# Antibody substitutions against a DUF4351 protein

The target is a DUF4351 domain-containing protein from Alphaproteobacteria, or possibly one domain of it.

Target sequence: MHETGDNYLDPLRKAEGKAETLLRLLERRFPPVPETRRAQVQAATVEQLDAWLDAVLDAPDLDAVFEVTAH

Starting Fv, with heavy (HC) and light (LC) chains each numbered sequentially: VH: QVQLVESGPEMRKPGESLKISCKTSGYTFTRYVIAWVRQLPGKGLQWMGIIFPGFGIIRYHPSVQGHVTMSTDSSLTTAYLQWSSLKASDTGIYYCARFLGSGSSAPFLGSWGQGTLVTVSS VL: DIQLTQSPDSLAVSLGERATINCKSSQSLYDSYYGQNALAWYQHKSGQPPKLLFFWASTRASGVSDRFSGSGSGTDFTLTIDNLQAEDVALYYCQHGLDSNSNFGQGTKLEIK

Predicted complex (target, then binder):
């Protein structure tokens, strides 16, 4: 099994999963999510994705999620 | 068409700094991983590491960890490889290459730059 | 670390004959996420960048002659070149894409006998 240790594919796959999860949450809360915002999610750093994931459930609207910046 | 165009040949002395570039075109820069591969004199191909511009993920091969820095500029669709202090043993040809598939889907090197010759000697 | 060992280190084959290059990994290259073996083959001719021949062990890259074939699974992989031509003279490398501690096999030099 190749899945039991850390390799460079594991971080890539984790980042892809975070982006997928964020997009799914955004569509549930603020449909429809514009293509520009989808592209923004898929171009964001892991730190930025984590900040947006932390914000998405409490944000008052779509724009408020993306106003959160990572440190 | 996908293109990776590397900066021209470089000559340096040991201890000097250097930053080489890999300008990409023909695809969405942030969706694909870029690898750096080198060939030292008399040696085979050697993996140096990867950078994924979209998620900001960087992974170095242990043999170059701490010796080189990989970076990107997404506005210029360009990847960089740099040394703060070159060694004579850094002499070689440096290739950038893009993963065949987006993200992690096909982690093989489908498109290659032409290579940058780096010569480090007294 | 996953080590890739190619055999032979060099090979001389007559024009029109079959060349066989083996790659053995220290661990299985089966990637359960994609259900495929994470092994690629490259051709490297002097003065040119490497060229991808096969990925996922047996999938032919675009523009690669049907004289070439890739096979194998797990830890044992083979690149076969049928009807050898002068243009096939090159170094050949296998590569895995599973971690940053591993890279290419040591290479196999193919020459005309």
């Amino acid at each position: 099994m190749h899945e039991t240790g850390d390799n460079y594919l594991d971080p890539l796959r984790k980042a892809e999963g975070k982006a997928e999860t964020l997009l799914r949450l955004l569509e549930r809360r603020f449909p429809p999510v514009p293509e520009t915002r989808r592209a923004q999610v898929q171009a964001a750093t892991v730190e930025q994705l984590d900040a947006w994931l932390d914000a998405v459930l409490d944000a008052p609207d779509l724009d408020a999620v993306f106003e959160v910046t990572a440190h | 068409q996908v293109q990776l165009v590397e900066s021209g040949p470089e000559m340096r002395k040991p201890g000097e700094s250097l930053k080489i570039s890999c300008k990409t075109s023909g695809y969405t820069f942030t969706r694909y991983v870029i690898a750096w591969v080198r060939q030292l004199p008399g040696k085979g191909l050697q993996w140096m590491g990867i950078i994924f511009p979209g998620f900001g993920i960087i992974r170095y091969h242990p043999s170059v960890q701490g010796h080189v820095t990989m970076s990107t500029d997404s506005s210029l669709t360009t990847a960089y490889l740099q040394w703060s202090s070159l060694k004579a043993s850094d002499t070689g040809i440096y290739y950038c290459a893009r993963f065949l598939g987006s993200g992690s889907s096909a982690p093989f090197l489908g498109s290659w730059g032409q290579g940058t010759l780096v010569t480090v000697s007294s | 670390d996953i080590q890739l060992t190619q055999s032979p280190d060099s090979l001389a084959v007559s024009l029109g004959e079959r060349a066989t290059i083996n790659c053995k990994s220290s661990q299985s290259l089966y990637d359960s996420y994609y259900g495929q073996n994470a092994l690629a083959w490259y051709q490297h001719k002097s003065g040119q960048p490497p060229k991808l021949l096969f990925f996922w062990a047996s999938t032919r890259a675009s523009g690669v002659s049907d004289r070439f074939s890739g096979s194998g699974s797990g830890t044992d992989f083979t690149l076969t070149i049928d009807n050898l031509q002068a243009e096939d003279v090159a170094l050949y490398y296998c590569q895995h894409g599973l971690d940053s501690n591993s890279n290419f096999g040591q290479g196999t030099k193919l020459e005309i006998k």

Every structure and binding effect here is a computed prediction, not a measurement.

## HC G54F + I57M, LC L98R + S100N

Do these substitutions tighten or loosen the modelled complex?

Result: They loosen it, leaving no reliable pose. In the parent, HC G54 and LC L98 make backbone hydrogen bonds with target A44 and N7, while HC I57 contacts target P11 and L12. No single substitution can be blamed.

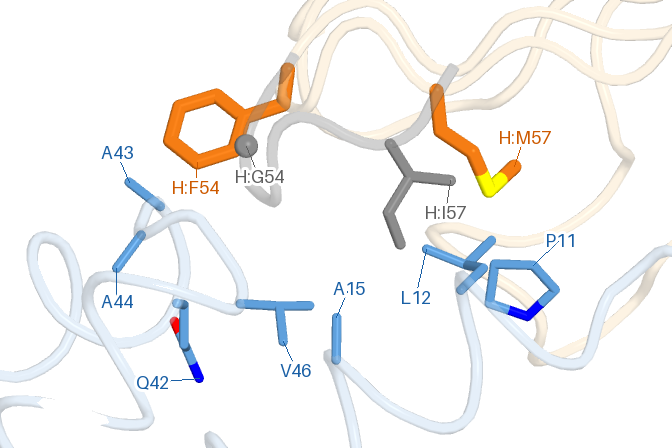
HC I57M and G54F near target P11, L12 and A44, with old side chains gray, new ones orange and target residues blue. Only one of the repeated predictions is pictured each time, with dashes for its possible hydrogen bonds; the text goes by what most predictions agree on, which may be fewer bonds.

## HC G56K + G103D + S104A, LC Y34F

Is this variant expected to increase affinity?

Result: No; a large decrease is expected, and the pose is uncertain. Alanine lacks the hydroxyl with which HC S104 can bond to target E16, and D103 may repel that glutamate.

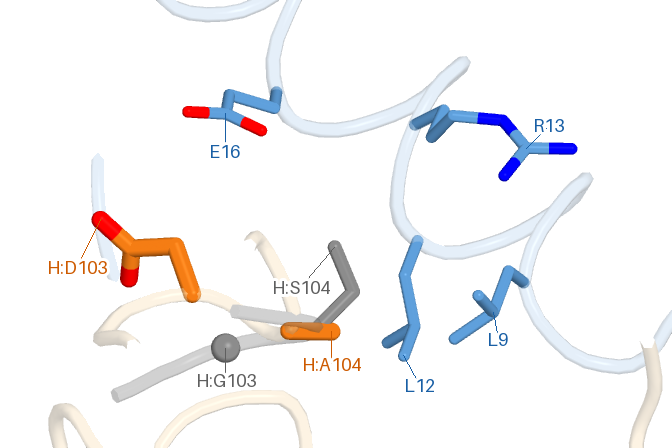
HC S104A and G103D near target L12, R13 and E16.

## LC G97T + S100L

Is this variant predicted to bind better?

Result: Yes, and it becomes the parent. In CDR-L3, L100 rests against target Y8, which serine only grazed, while T97 stays peripheral. LC Y34 gains a hydrogen bond to target R13. Covering the Y8 ring plausibly helps, though neither substitution is tested alone.

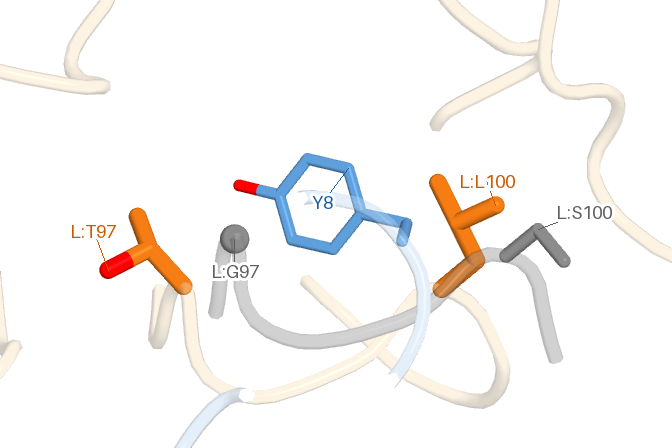
LC G97T and S100L beside target Y8.

## HC G54W + R59H, LC Y30H + Y33W

Is the predicted effect enhancing, neutral or detrimental?

Result: Strongly detrimental, with no dependable pose. Tryptophan may crowd the backbone contact between HC G54 and target A44. Histidine may also fall short of target N7 and Y8, whose backbone HC R59 reaches.

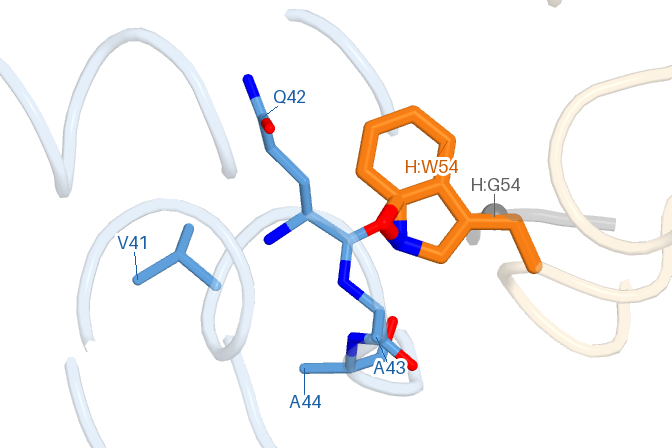
HC G54W near target Q42, A43 and A44.

## HC R31K + G103I

Is binding lost in the model with this pair?

Result: Yes, it declines sharply, and the pose is unresolved. HC R31K keeps a positive charge beside target Q42. G103I is more drastic, putting a branched side chain into CDR-H3 where glycine just brushes target E16.

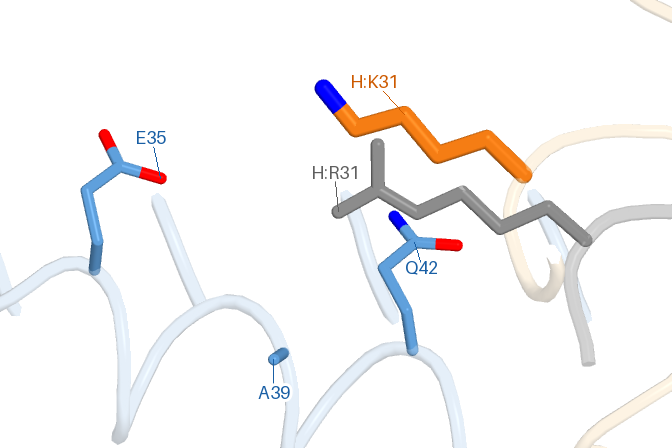
HC R31K near target E35, A39 and Q42.

## HC G103I

Does this substitution alone tighten or loosen the modelled complex?

Result: It loosens it greatly, again without a reliable pose. G103I is therefore enough to harm this parent, perhaps because its loop cannot accommodate isoleucine in these surroundings.

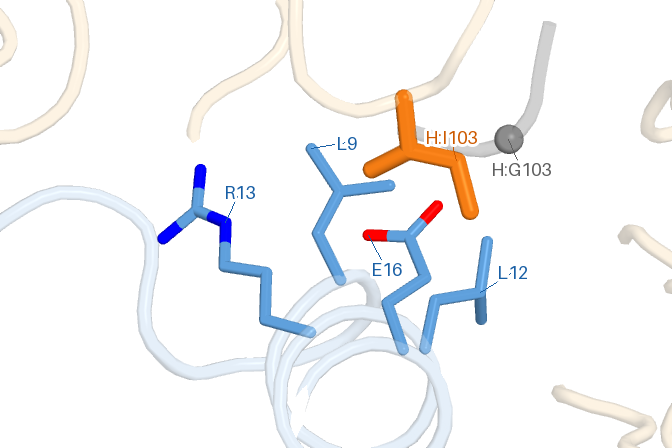
HC G103I laid onto the parent's pose, near target L9, L12, R13 and E16.

## HC R31K + F55K + F99L + G103I

Is this combination expected to increase affinity?

Result: Yes, an increase is expected, and it becomes the parent. HC I103 now nestles against target L9, L12, R13 and E16, its backbone bonding to E16. In CDR-H2, K55 retains phenylalanine's contacts with target A15 and L49 and adds hydrogen bonds to the backbone of Q42 and A44. HC K31 still touches target Q42, while HC L99 gives up target L9. LC D31 loses its salt bridge to target R13.

Since R31K + G103I fares badly, the reversal must involve F55K, F99L or both. The smaller L99 may make room for isoleucine.

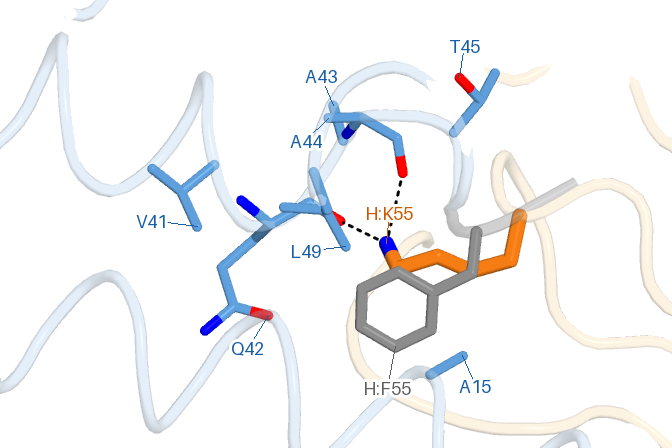
HC F55K among target A15, Q42, A44 and L49.

## LC D99Y

Is this variant predicted to bind better?

Result: No, worse. Aspartate in CDR-L3 only grazes target Y8, and tyrosine merely skims D6, N7 and Y8. The ring finds no firm contact, though that alone does not explain the decline.

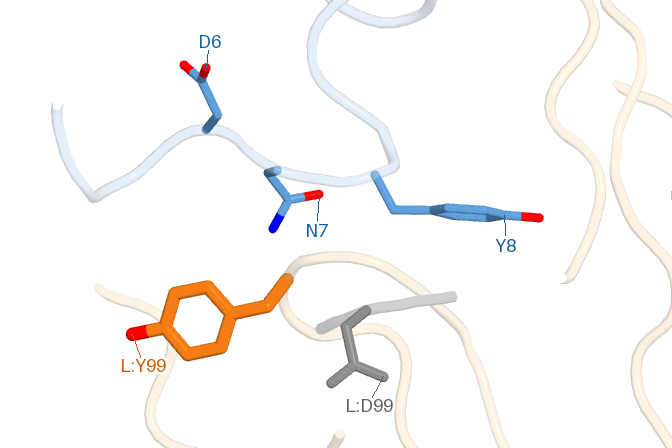
LC D99Y near target D6, N7 and Y8.

## HC F52D + R59Y

How would you classify the predicted effect: enhancing, neutral or detrimental?

Result: Strongly detrimental, with no trustworthy pose. HC F52 covers target L12, A15 and E16, so aspartate would bring negative charge to a largely nonpolar patch beside a glutamate. R59Y may also disrupt a hydrogen bond to the target Y8 backbone.

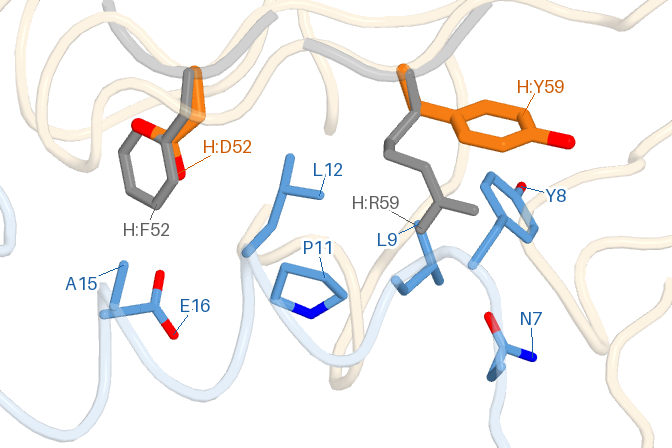
HC R59Y and F52D laid onto the parent's pose, near target Y8, L12, A15 and E16.

## HC S102K

Is predicted binding lost with this substitution?

Result: No, it is gained, and the variant becomes the parent. Serine hardly reaches target E16, whereas lysine lies along it and forms a salt bridge with E20. A long, positive side chain appears to suit these glutamates, one helical turn apart. HC G54 also gains a backbone hydrogen bond with target T45.

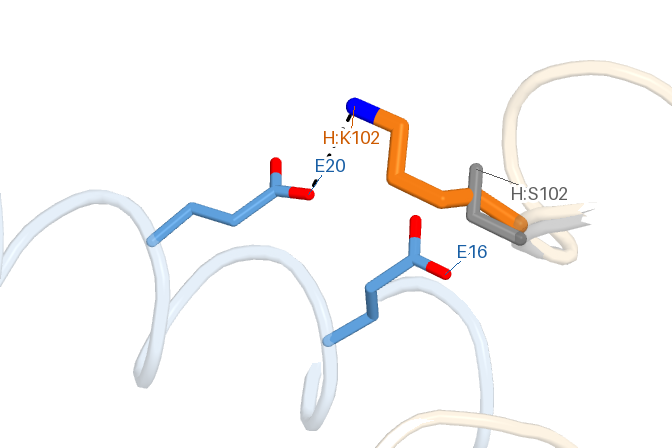
HC S102K beside target E16 and E20.

## HC S104L

Does this substitution tighten or loosen the computed complex?

Result: It loosens it greatly. Serine bonds to target E16 through both backbone and side chain, while leucine only leans against it, probably leaving the carboxylate short of partners. HC T30, F52 and K55 also lose contacts, and a restored salt bridge from LC D31 to target R13 does not compensate.

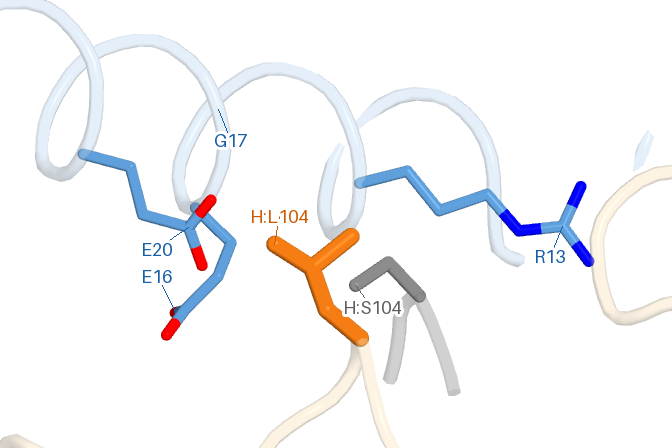
HC S104L near target R13, E16 and E20.

## LC N103M

Is this substitution expected to increase affinity?

Result: No; little change is expected, and the parent stays. Both side chains only brush target Y8, so this CDR-L3 position seems to contribute little.

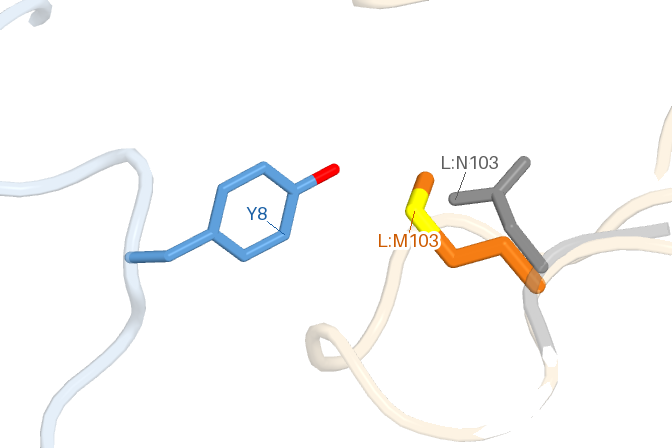
LC N103M near target Y8.

## LC Y33L

Does the model predict better binding with this substitution?

Result: No, much worse. Both residues contact target R13, so the cause is not obvious. The CDR-L1 tyrosine may offer arginine a cation–π interaction that leucine cannot.

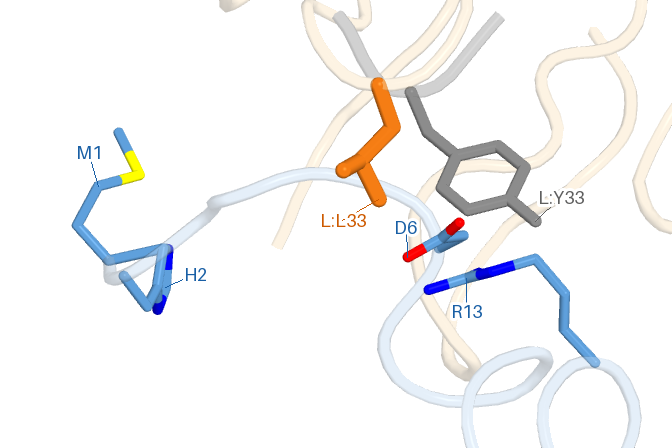
LC Y33L near target D6 and R13.

## LC Y33E + D99F

Is the modelled effect enhancing, neutral or detrimental?

Result: Strongly detrimental. LC E33 forms a salt bridge with target R13, but loses the ring and sits near the like charge of target D10. LC F99 makes no lasting contact and, given D99Y, may share the blame.

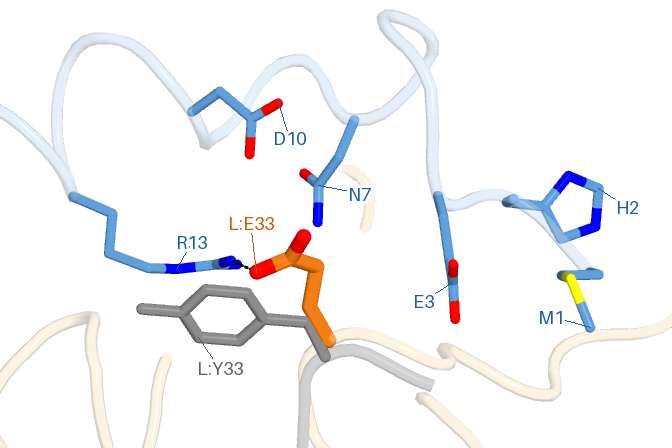
LC Y33E near target D10 and R13.

## HC T30I + I50V + G54V + K55G

Is binding lost in the prediction for this variant?

Result: Yes, it falls steeply, and no pose is dependable. In the parent, HC T30, G54 and K55 bond to the target backbone at Q42, A44 and T45, while HC I50 contacts target Y8 and L12. Disturbing these together plausibly unseats the binder.

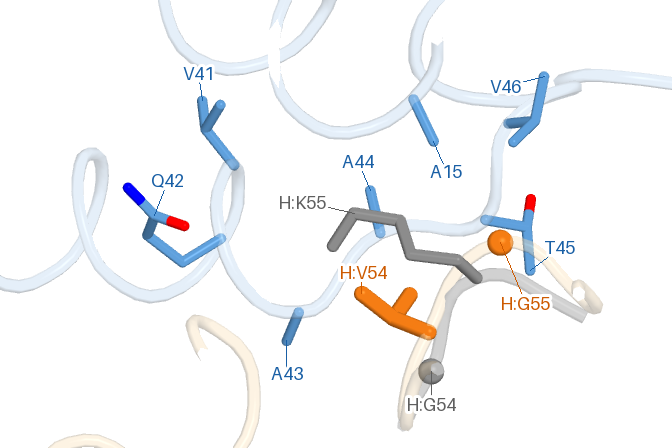
HC K55G and G54V laid onto the parent's pose, near target Q42, A44 and T45.

## The best design

The best design carries HC R31K + F55K + F99L + S102K + G103I and LC G97T + S100L. It is predicted to bind far better than the start, with moderate confidence in the interface.

Its sequence: VH: QVQLVESGPEMRKPGESLKISCKTSGYTFTKYVIAWVRQLPGKGLQWMGIIFPGKGIIRYHPSVQGHVTMSTDSSLTTAYLQWSSLKASDTGIYYCARLLGKISSAPFLGSWGQGTLVTVSS VL: DIQLTQSPDSLAVSLGERATINCKSSQSLYDSYYGQNALAWYQHKSGQPPKLLFFWASTRASGVSDRFSGSGSGTDFTLTIDNLQAEDVALYYCQHTLDLNSNFGQGTKLEIK

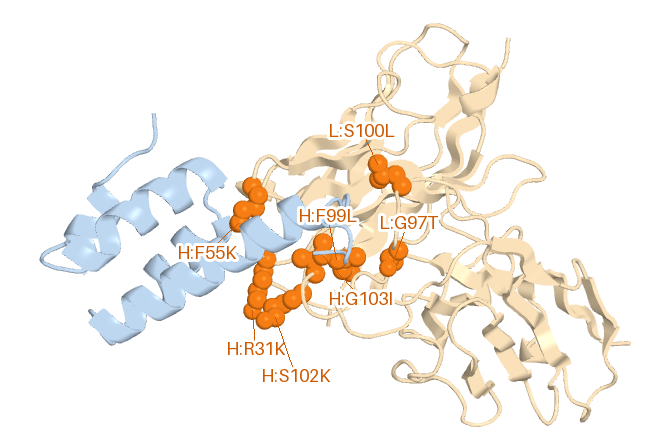
The final complex, with the target pale blue, the binder pale orange and changed side chains as orange spheres.

## What this target wants

The predictions favor nonpolar cover over target Y8, L9, P11 and L12, supplied by HC W47, I50, F52, I57, I103 and P107 and LC L100. HC I103 is favored only in combination, here with K31, K55 and L99.

Target E16 and E20 favor a small hydrogen-bond donor at HC 104 and lysine at HC 102. Target R13 favors tyrosine at LC 33, with LC Y34 adding a hydrogen bond. The target backbone from Q42 to T45 is held by HC T30, G54 and K55.

The predictions argue against leucine at HC 104, losing the LC 33 ring, and aromatics at LC 99. Replacing HC G54 or placing acids near target E16 also looks unfavorable, although these appear only alongside other substitutions.